A phenylalanine on a β-strand, flanked by valine and glutamine side chains, is the landmark of this site on the ATP synthase epsilon chain from Actinomycetota. The starting nanobody covers it with CDR1 and CDR2, while CDR3 meets a loop bearing two glutamates. All structures and binding effects described here are computed, and none has been measured.

Target: MAELNVEIVAVDRNIWSGTAKFLFTRTTVGEIGILPRHIPLVAQLVDDAMVRVEREGEKDLRIAVDGGFLSVTEEGVSILAESAEFESEIDEAAAKQDSESDDPRIAARGRARLRAVGAID

Starting nanobody: QVQLVESGGGLVQAGGSLRLSCAASGFTYPIYLVAWYRQAPGKEREWVAAITMGDGITKYADSVKGRFTISRDNAKNTVYLQMNSLKPEDTAVYYCYVTSDRSYWGQGTQVTVSA

Here is the predicted structure of the unmutated complex.
Amino acid sequence: MAELNVEIVAVDRNIWSGTAKFLFTRTTVGEIGILPRHIPLVAQLVDDAMVRVEREGEKDLRIAVDGGFLSVTEEGVSILAESAEFESEIDEAAAKQDSESDDPRIAARGRARLRAVGAID
Amino acid sequence: QVQLVESGGGLVQAGGSLRLSCAASGFTYPIYLVAWYRQAPGKEREWVAAITMGDGITKYADSVKGRFTISRDNAKNTVYLQMNSLKPEDTAVYYCYVTSDRSYWGQGTQVTVSA
Repeated sequence: MAELNVEIVAVDRNIWSGTAKFLFTRTTVGEIGILPRHIPLVAQLVDDAMVRVEREGEKDLRIAVDGGFLSVTEEGVSILAESAEFESEIDEAAAKQDSESDDPRIAARGRARLRAVGAID
Repeated sequence: QVQLVESGGGLVQAGGSLRLSCAASGFTYPIYLVAWYRQAPGKEREWVAAITMGDGITKYADSVKGRFTISRDNAKNTVYLQMNSLKPEDTAVYYCYVTSDRSYWGQGTQVTVSA
């Protein structure tokens, strides 16, 4: 069956590469879902984005993304980000503290992390 | 046929400047994103700066913010990376990365910053 190639790239390394049935995230112009063979596009992710990668027979991957782009080509979808963290890497208490920061960048990163762990929608 | 032509690399002393160019030709689909990546010896390739060709939204790696500026000239299908206040840590092969119907990589241009 058709598969979506996914690549999540942070500044200093490839964070994850693999295949998926579906990728979902929020862009500055709305929520978007990418299925295999989606037409090419580029979109800017919101500052507090969470990326959800749905895989055949496996738990969804949930990734907090710190600023970046969603890029779709015929080859698949790439997320280019300043940093990215998997749900499993996230300290929820630290993320909650960050989300309450007066610094908008820190607050947005906190919210992305809370979304990845499912603490907020 | 698609071509990406990178230019502007070279040897420069710390504190100096270089301007890289990536000229794209032969594309039959729109170009959506252009990014510069760099790879130093023994390190993973990292993206440095990116620009959306349609609306000019830019993003930069923290290590280059305030020193590097990415810009576009859509009439020439060319993207520039102005690199100021160069440091020895900026030494790397710089690659142009373009998304359109597919992703495309340039051959790379060497930037060397001497102390």

## Mutant 1: position 33

The CDR1 substitution p.Leu33Asn ranks far worse than the starting nanobody. Leucine rests against target Val42 and Phe69, whereas the mutant has no reliable binding pose. A polar amide probably makes a poor partner for these hydrophobic side chains.

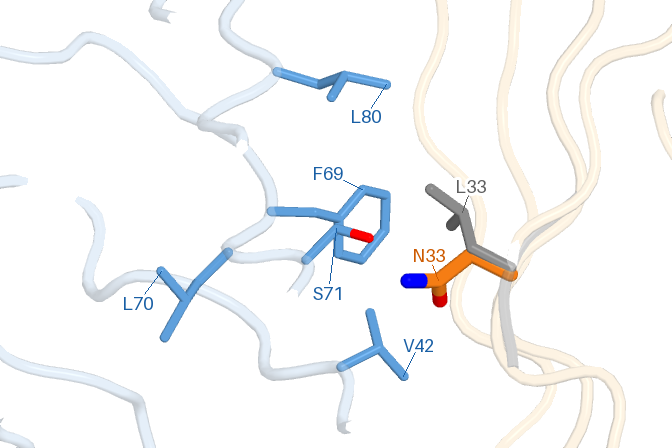
Binder p.Leu33Asn laid onto the earlier pose, with the old side chain gray, the new one orange, and target residues including Val42 and Phe69 blue. These views use one predicted model apiece and draw its polar contacts as dashes; only those that persist from model to model count as bonds in the text.

## Mutant 2: positions 52 and 57

Together, p.Thr52Ile and p.Ile57Phe in CDR2 are expected to hurt badly. Both original residues touch target Phe69, with the threonine also reaching Val42 and the isoleucine Gln44. The mutant cannot be placed confidently. Crowding is plausible, but either substitution could be responsible.

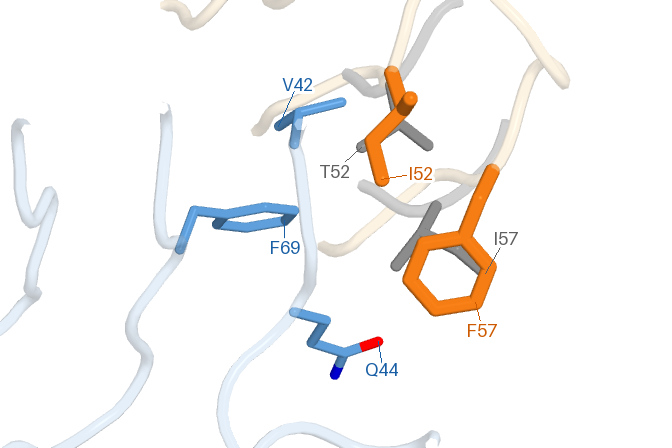
Binder p.Thr52Ile and p.Ile57Phe with target Val42, Gln44 and Phe69.

## Mutant 3: positions 97 and 102

Predicted affinity decreases sharply with p.Tyr97Gly and p.Arg102Lys in CDR3. Originally, the tyrosine grazes target Ser78 and the arginine lies against target Glu75. The mutant sits differently, its glycine just brushing target Leu80 and its lysine target Glu7 and Ser78. Losing the ring might loosen the base of CDR3, though the two effects cannot be separated.

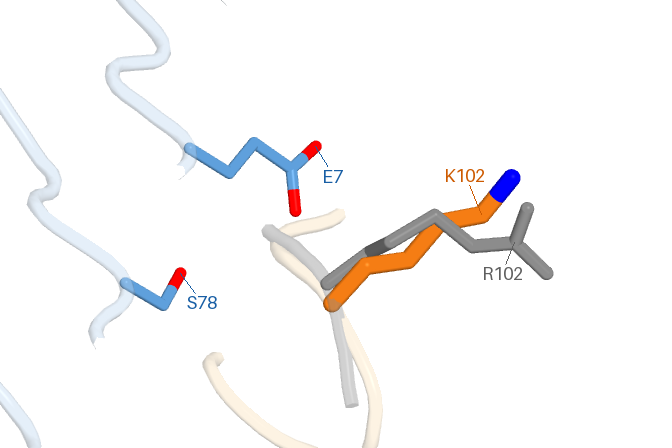
Binder p.Arg102Lys with target Glu7 and Ser78, the old binder laid onto the new pose.

## Mutant 4: position 101

With p.Asp101Gly in CDR3, the modelled interaction gets much weaker. Aspartate forms a backbone-to-backbone hydrogen bond with target Glu74, despite their like charges. Glycine removes the repulsion, yet no dependable pose emerges, perhaps because the loop becomes too flexible to hold that bond.

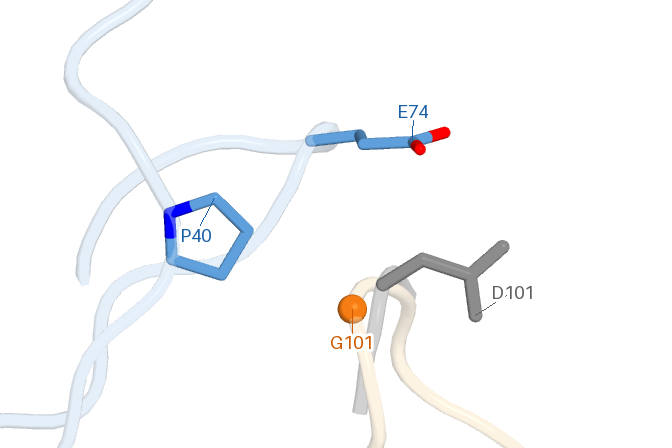
Binder p.Asp101Gly with target Pro40 and Glu74.

## Mutant 5: position 103

The CDR3 substitution p.Ser103Tyr ranks far worse. Serine makes two hydrogen bonds with target Glu75, one involving backbone. The mutant's placement is uncertain, and a rigid aromatic ring may simply not fit against this loop.

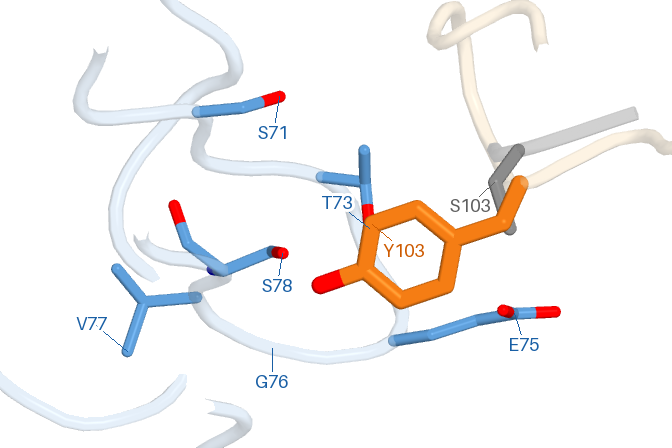
Binder p.Ser103Tyr with target Thr73, Glu75 and Ser78.

## Mutant 6: position 59

In CDR2, p.Lys59Ser is expected to hurt considerably. Lysine lies along target Gln44 and Phe69, and the mutant finds no convincing pose. Lysine's long hydrocarbon stem likely supplies packing that serine is too short to replace.

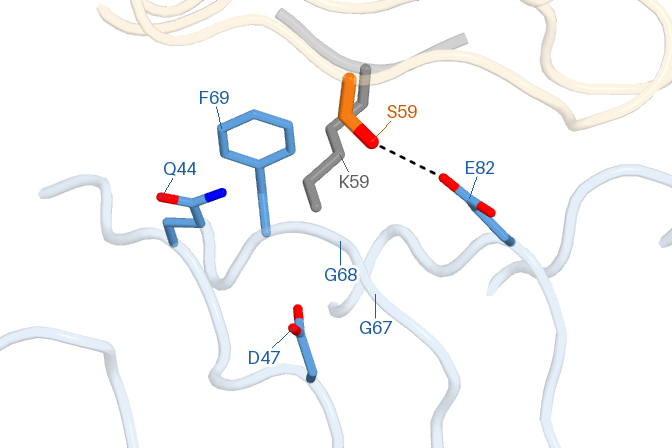
Binder p.Lys59Ser with target Gln44, Phe69 and Glu82.

## Mutant 7: positions 57 and 102

Combining p.Ile57Asp in CDR2 with p.Arg102Asn in CDR3 greatly decreases predicted affinity. Isoleucine contacts target Gln44 and Phe69, and arginine contacts target Glu75, but the new contacts cannot be assigned reliably. Either a charge beside the aromatic ring or a lost positive charge near the acidic loop could be costly.

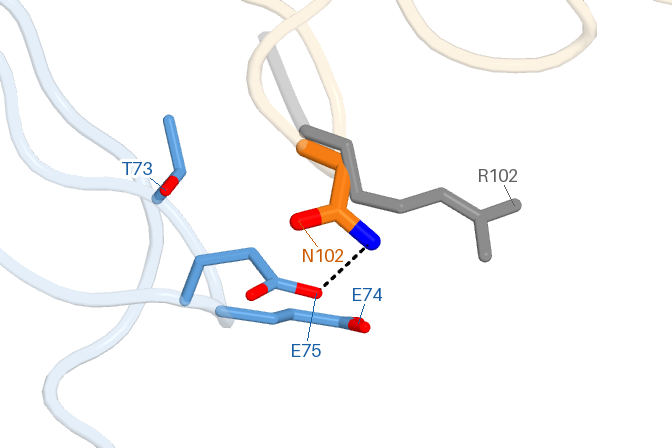
Binder p.Arg102Asn with target Thr73, Glu74 and Glu75.

## Mutant 8: position 101

With p.Asp101Asn in CDR3, predicted affinity increases. Asparagine keeps the backbone bond to target Glu74 and adds another hydrogen bond and packing against it. The neutral amide presumably helps by preserving aspartate's shape while replacing repulsion with a hydrogen bond donor. Although binder Glu46 loses contact with target Val11, this mutant becomes the current lead.

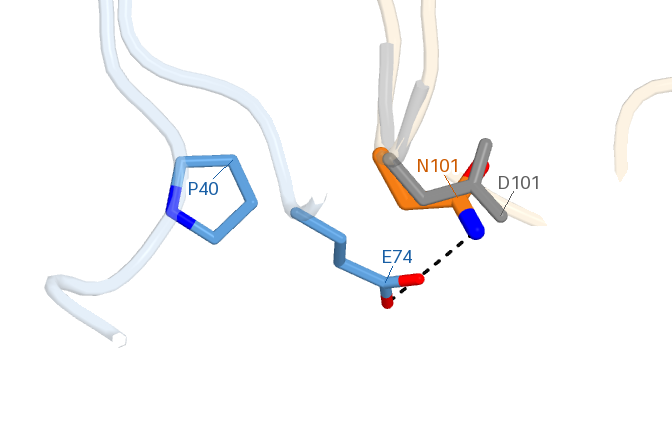
Binder p.Asp101Asn with target Pro40 and Glu74.

## Mutant 9: positions 32 and 101

Pairing p.Tyr32Arg in CDR1 with the reversion p.Asn101Asp ranks far worse than the current lead. Tyrosine covers target Pro40 and Val42 while asparagine bonds to target Glu74, and no trustworthy pose remains without them. The reversion restores a less favored acid, and arginine may add a penalty by bringing charge to a nonpolar patch.

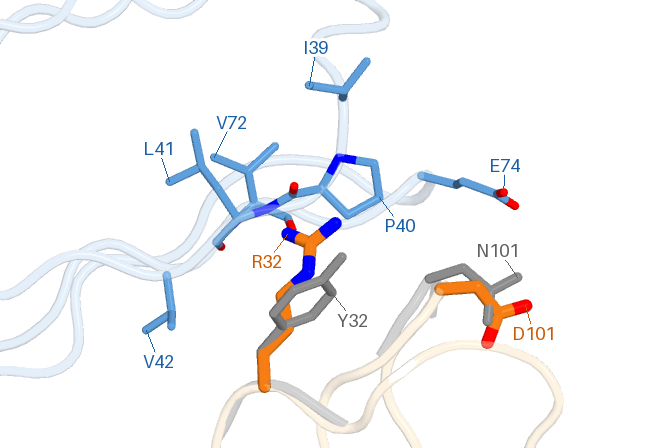
Binder p.Tyr32Arg and p.Asn101Asp laid onto the earlier pose, with target Pro40, Val42 and Glu74.

## Mutant 10: position 99

The modelled interaction gets far weaker with p.Thr99Glu in CDR3. The small threonine sits against target Thr73, while the mutant has no well-defined pose. Glutamate may be too long for the space, and its charge may suit the acidic loop poorly.

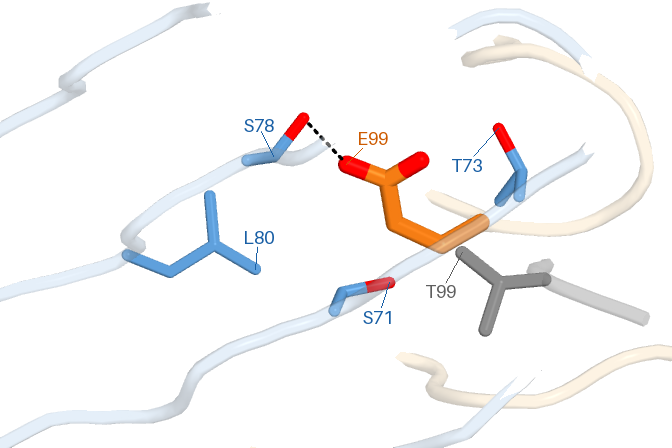
Binder p.Thr99Glu with target Ser71, Thr73, Ser78 and Leu80.

## Mutant 11: position 101

The CDR3 substitution p.Asn101Thr is expected to hurt. Threonine retains the backbone bond and packing with target Glu74 but lacks asparagine's extra hydrogen bond. Binder Arg102 also loses its packing against target Glu75. This suggests that the amide's reach matters along with its neutrality.

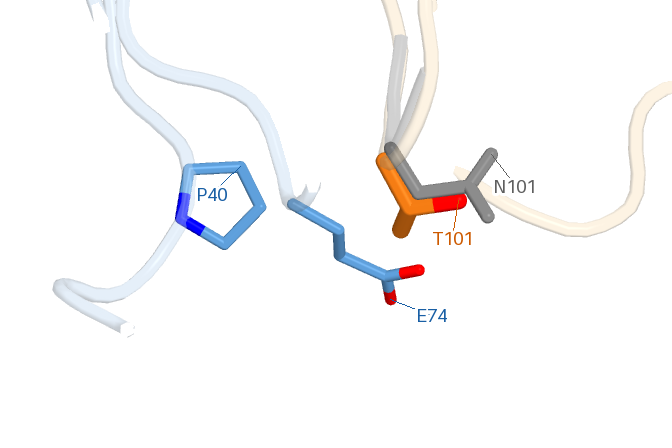
Binder p.Asn101Thr with target Pro40 and Glu74.

## Mutant 12: position 32

In CDR1, p.Tyr32Leu ranks better. Leucine keeps tyrosine's contacts with target Pro40 and Val42 and adds target Leu41. A compact aliphatic side chain seems to fit this hydrophobic stretch more closely than a flat ring. Leu32 joins Asn101 in the current lead.

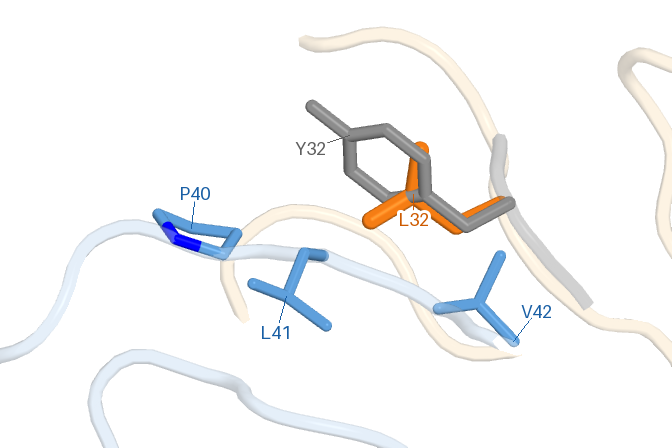
Binder p.Tyr32Leu with target Pro40, Leu41 and Val42.

## Mutant 13: positions 29 and 50

Predicted affinity decreases steeply with p.Tyr29Met in CDR1 and p.Ala50Tyr in CDR2. The original tyrosine touches target Pro40 and the alanine target Phe69, but the mutant cannot be positioned with confidence. A large ring in alanine's space could clash, although the methionine may also contribute.

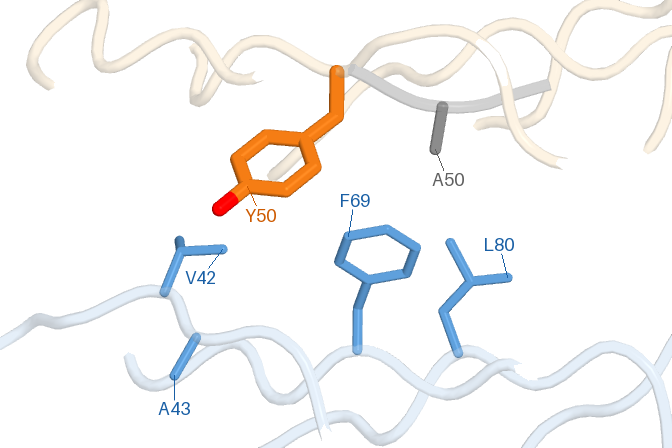
Binder p.Ala50Tyr with target Val42, Phe69 and Leu80.

## Mutant 14: positions 50 and 103

The modelled interaction gets stronger with p.Ala50Val in CDR2 and p.Ser103Arg in CDR3. Valine contacts target Phe69, as alanine does. Arginine keeps the backbone hydrogen bond to target Glu75 and gives up serine's other one. In exchange, it forms a salt bridge with target Glu7, hydrogen bonds to target Thr73 and Ser78, and lies against target Thr73 and Glu75.

Elsewhere, binder Glu46 gains contact with target Asp12, and binder Arg102 with target Glu74. Binder Leu33, Trp47 and Ile57 lose packing with target Phe69, Leu80 and Gln44, respectively. The arginine network is an attractive explanation, but this pair cannot divide the credit. Both substitutions enter the current lead.

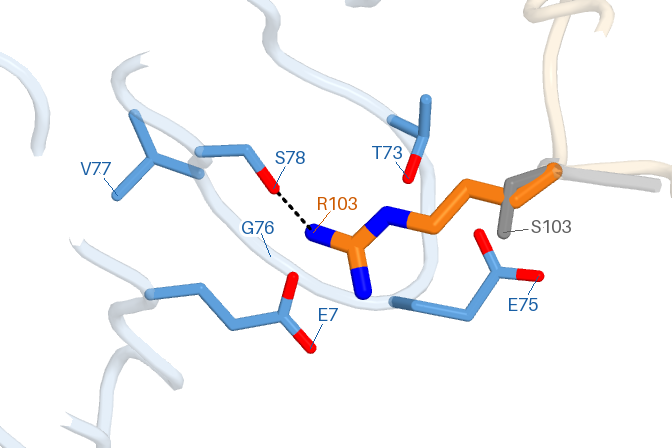
Binder p.Ser103Arg with target Glu7, Thr73, Glu75 and Ser78.

## Mutant 15: position 99

In CDR3, p.Thr99Tyr is expected to hurt greatly. Threonine's contact with target Thr73 gives way to a complex with no reliable geometry. Since neutral tyrosine and charged glutamate both fare poorly, limited room is the simplest shared inference.

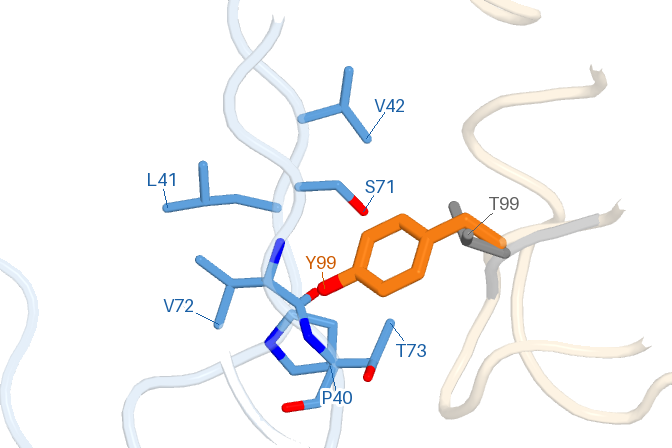
Binder p.Thr99Tyr laid onto the earlier pose, with target Pro40, Val42 and Thr73.

## Mutant 16: position 103

With p.Arg103Met in CDR3, the design ranks worse. Methionine preserves packing with target Thr73 and Glu75 and the backbone bond, but loses the salt bridge to target Glu7 and the hydrogen bonds to Thr73 and Ser78.

Binder Leu33 and Ile57 regain target Phe69 and Gln44, while binder Thr52 and Arg102 lose packing with target Val42 and Glu74. With binder Val50 held constant, the comparison suggests that arginine's charged tip contributes more than length alone provides.

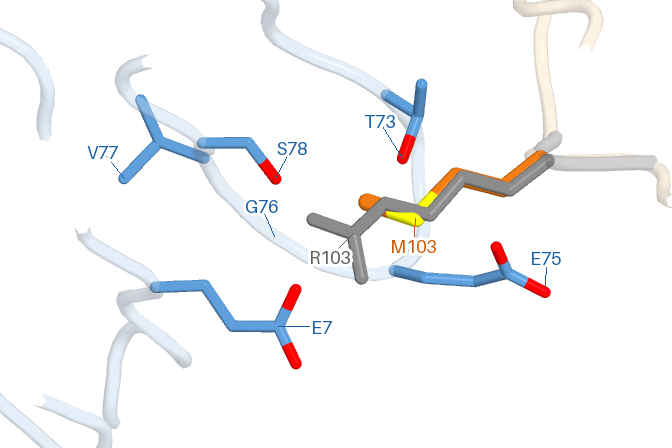
Binder p.Arg103Met with target Glu7, Thr73, Glu75 and Ser78.

## Mutant 17: positions 59 and 100

Together, p.Lys59Asp in CDR2 and p.Ser100Gln in CDR3 make the modelled interaction much weaker. Aspartate still touches target Phe69. Glutamine, like serine, only skims target Pro40 and Thr73, and it no longer reaches Val72. Binder Tyr29, Trp47 and Thr52 lose contact with target Pro40, Glu82 and Val42, respectively. The local contacts explain little, though an acid beside the phenylalanine may be unfavorable.

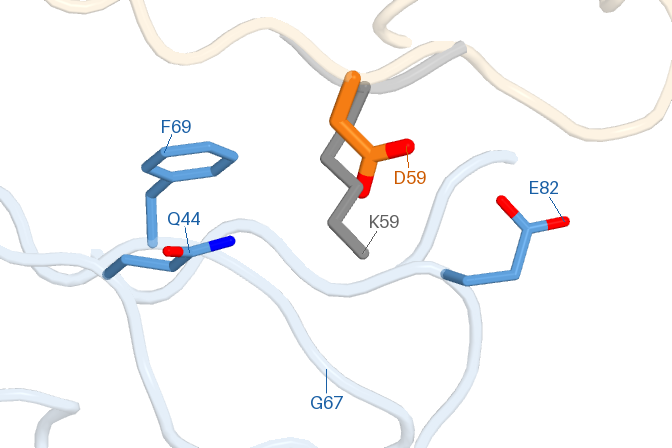
Binder p.Lys59Asp with target Gln44, Phe69 and Glu82.

## The resulting design

The best design carries p.Tyr32Leu, p.Ala50Val, p.Asp101Asn and p.Ser103Arg. It ranks far better than the start, and its interface is predicted with confidence.

Final nanobody: QVQLVESGGGLVQAGGSLRLSCAASGFTYPILLVAWYRQAPGKEREWVAVITMGDGITKYADSVKGRFTISRDNAKNTVYLQMNSLKPEDTAVYYCYVTSNRRYWGQGTQVTVSA

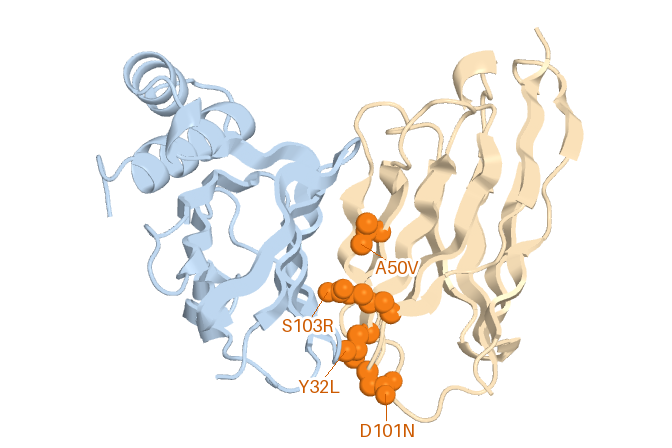
The whole final complex, with the target pale blue, the binder pale orange and the substituted side chains as orange spheres.

## What this target wants

Over target Pro40, Leu41, Val42 and Phe69, the predictions favor modestly sized, largely nonpolar surfaces. The binder supplies Leu32, Leu33, alanine or valine at 50, Thr52 and Ile57, alongside the long Lys59. Its framework also takes part, though no mutant tests it: Trp47 hydrogen bonds to the backbone of target Val11 and Ala81, and Lys65 pairs with target Glu82.

At the acidic loop, the predictions favor hydrogen bond donors and positive charge. Binder Asn101 engages target Glu74, binder Arg102 forms salt bridges with target Glu74 and Glu75, and binder Arg103 reaches target Glu7, Thr73 and Ser78. The small Thr99 is preferred to both larger replacements tried.

In the binder, the predictions argue against asparagine at 33, serine at 59, glycine or aspartate at 101, and tyrosine at 103. New aromatic rings or acids facing target Phe69 also look risky, although that evidence comes only from paired substitutions.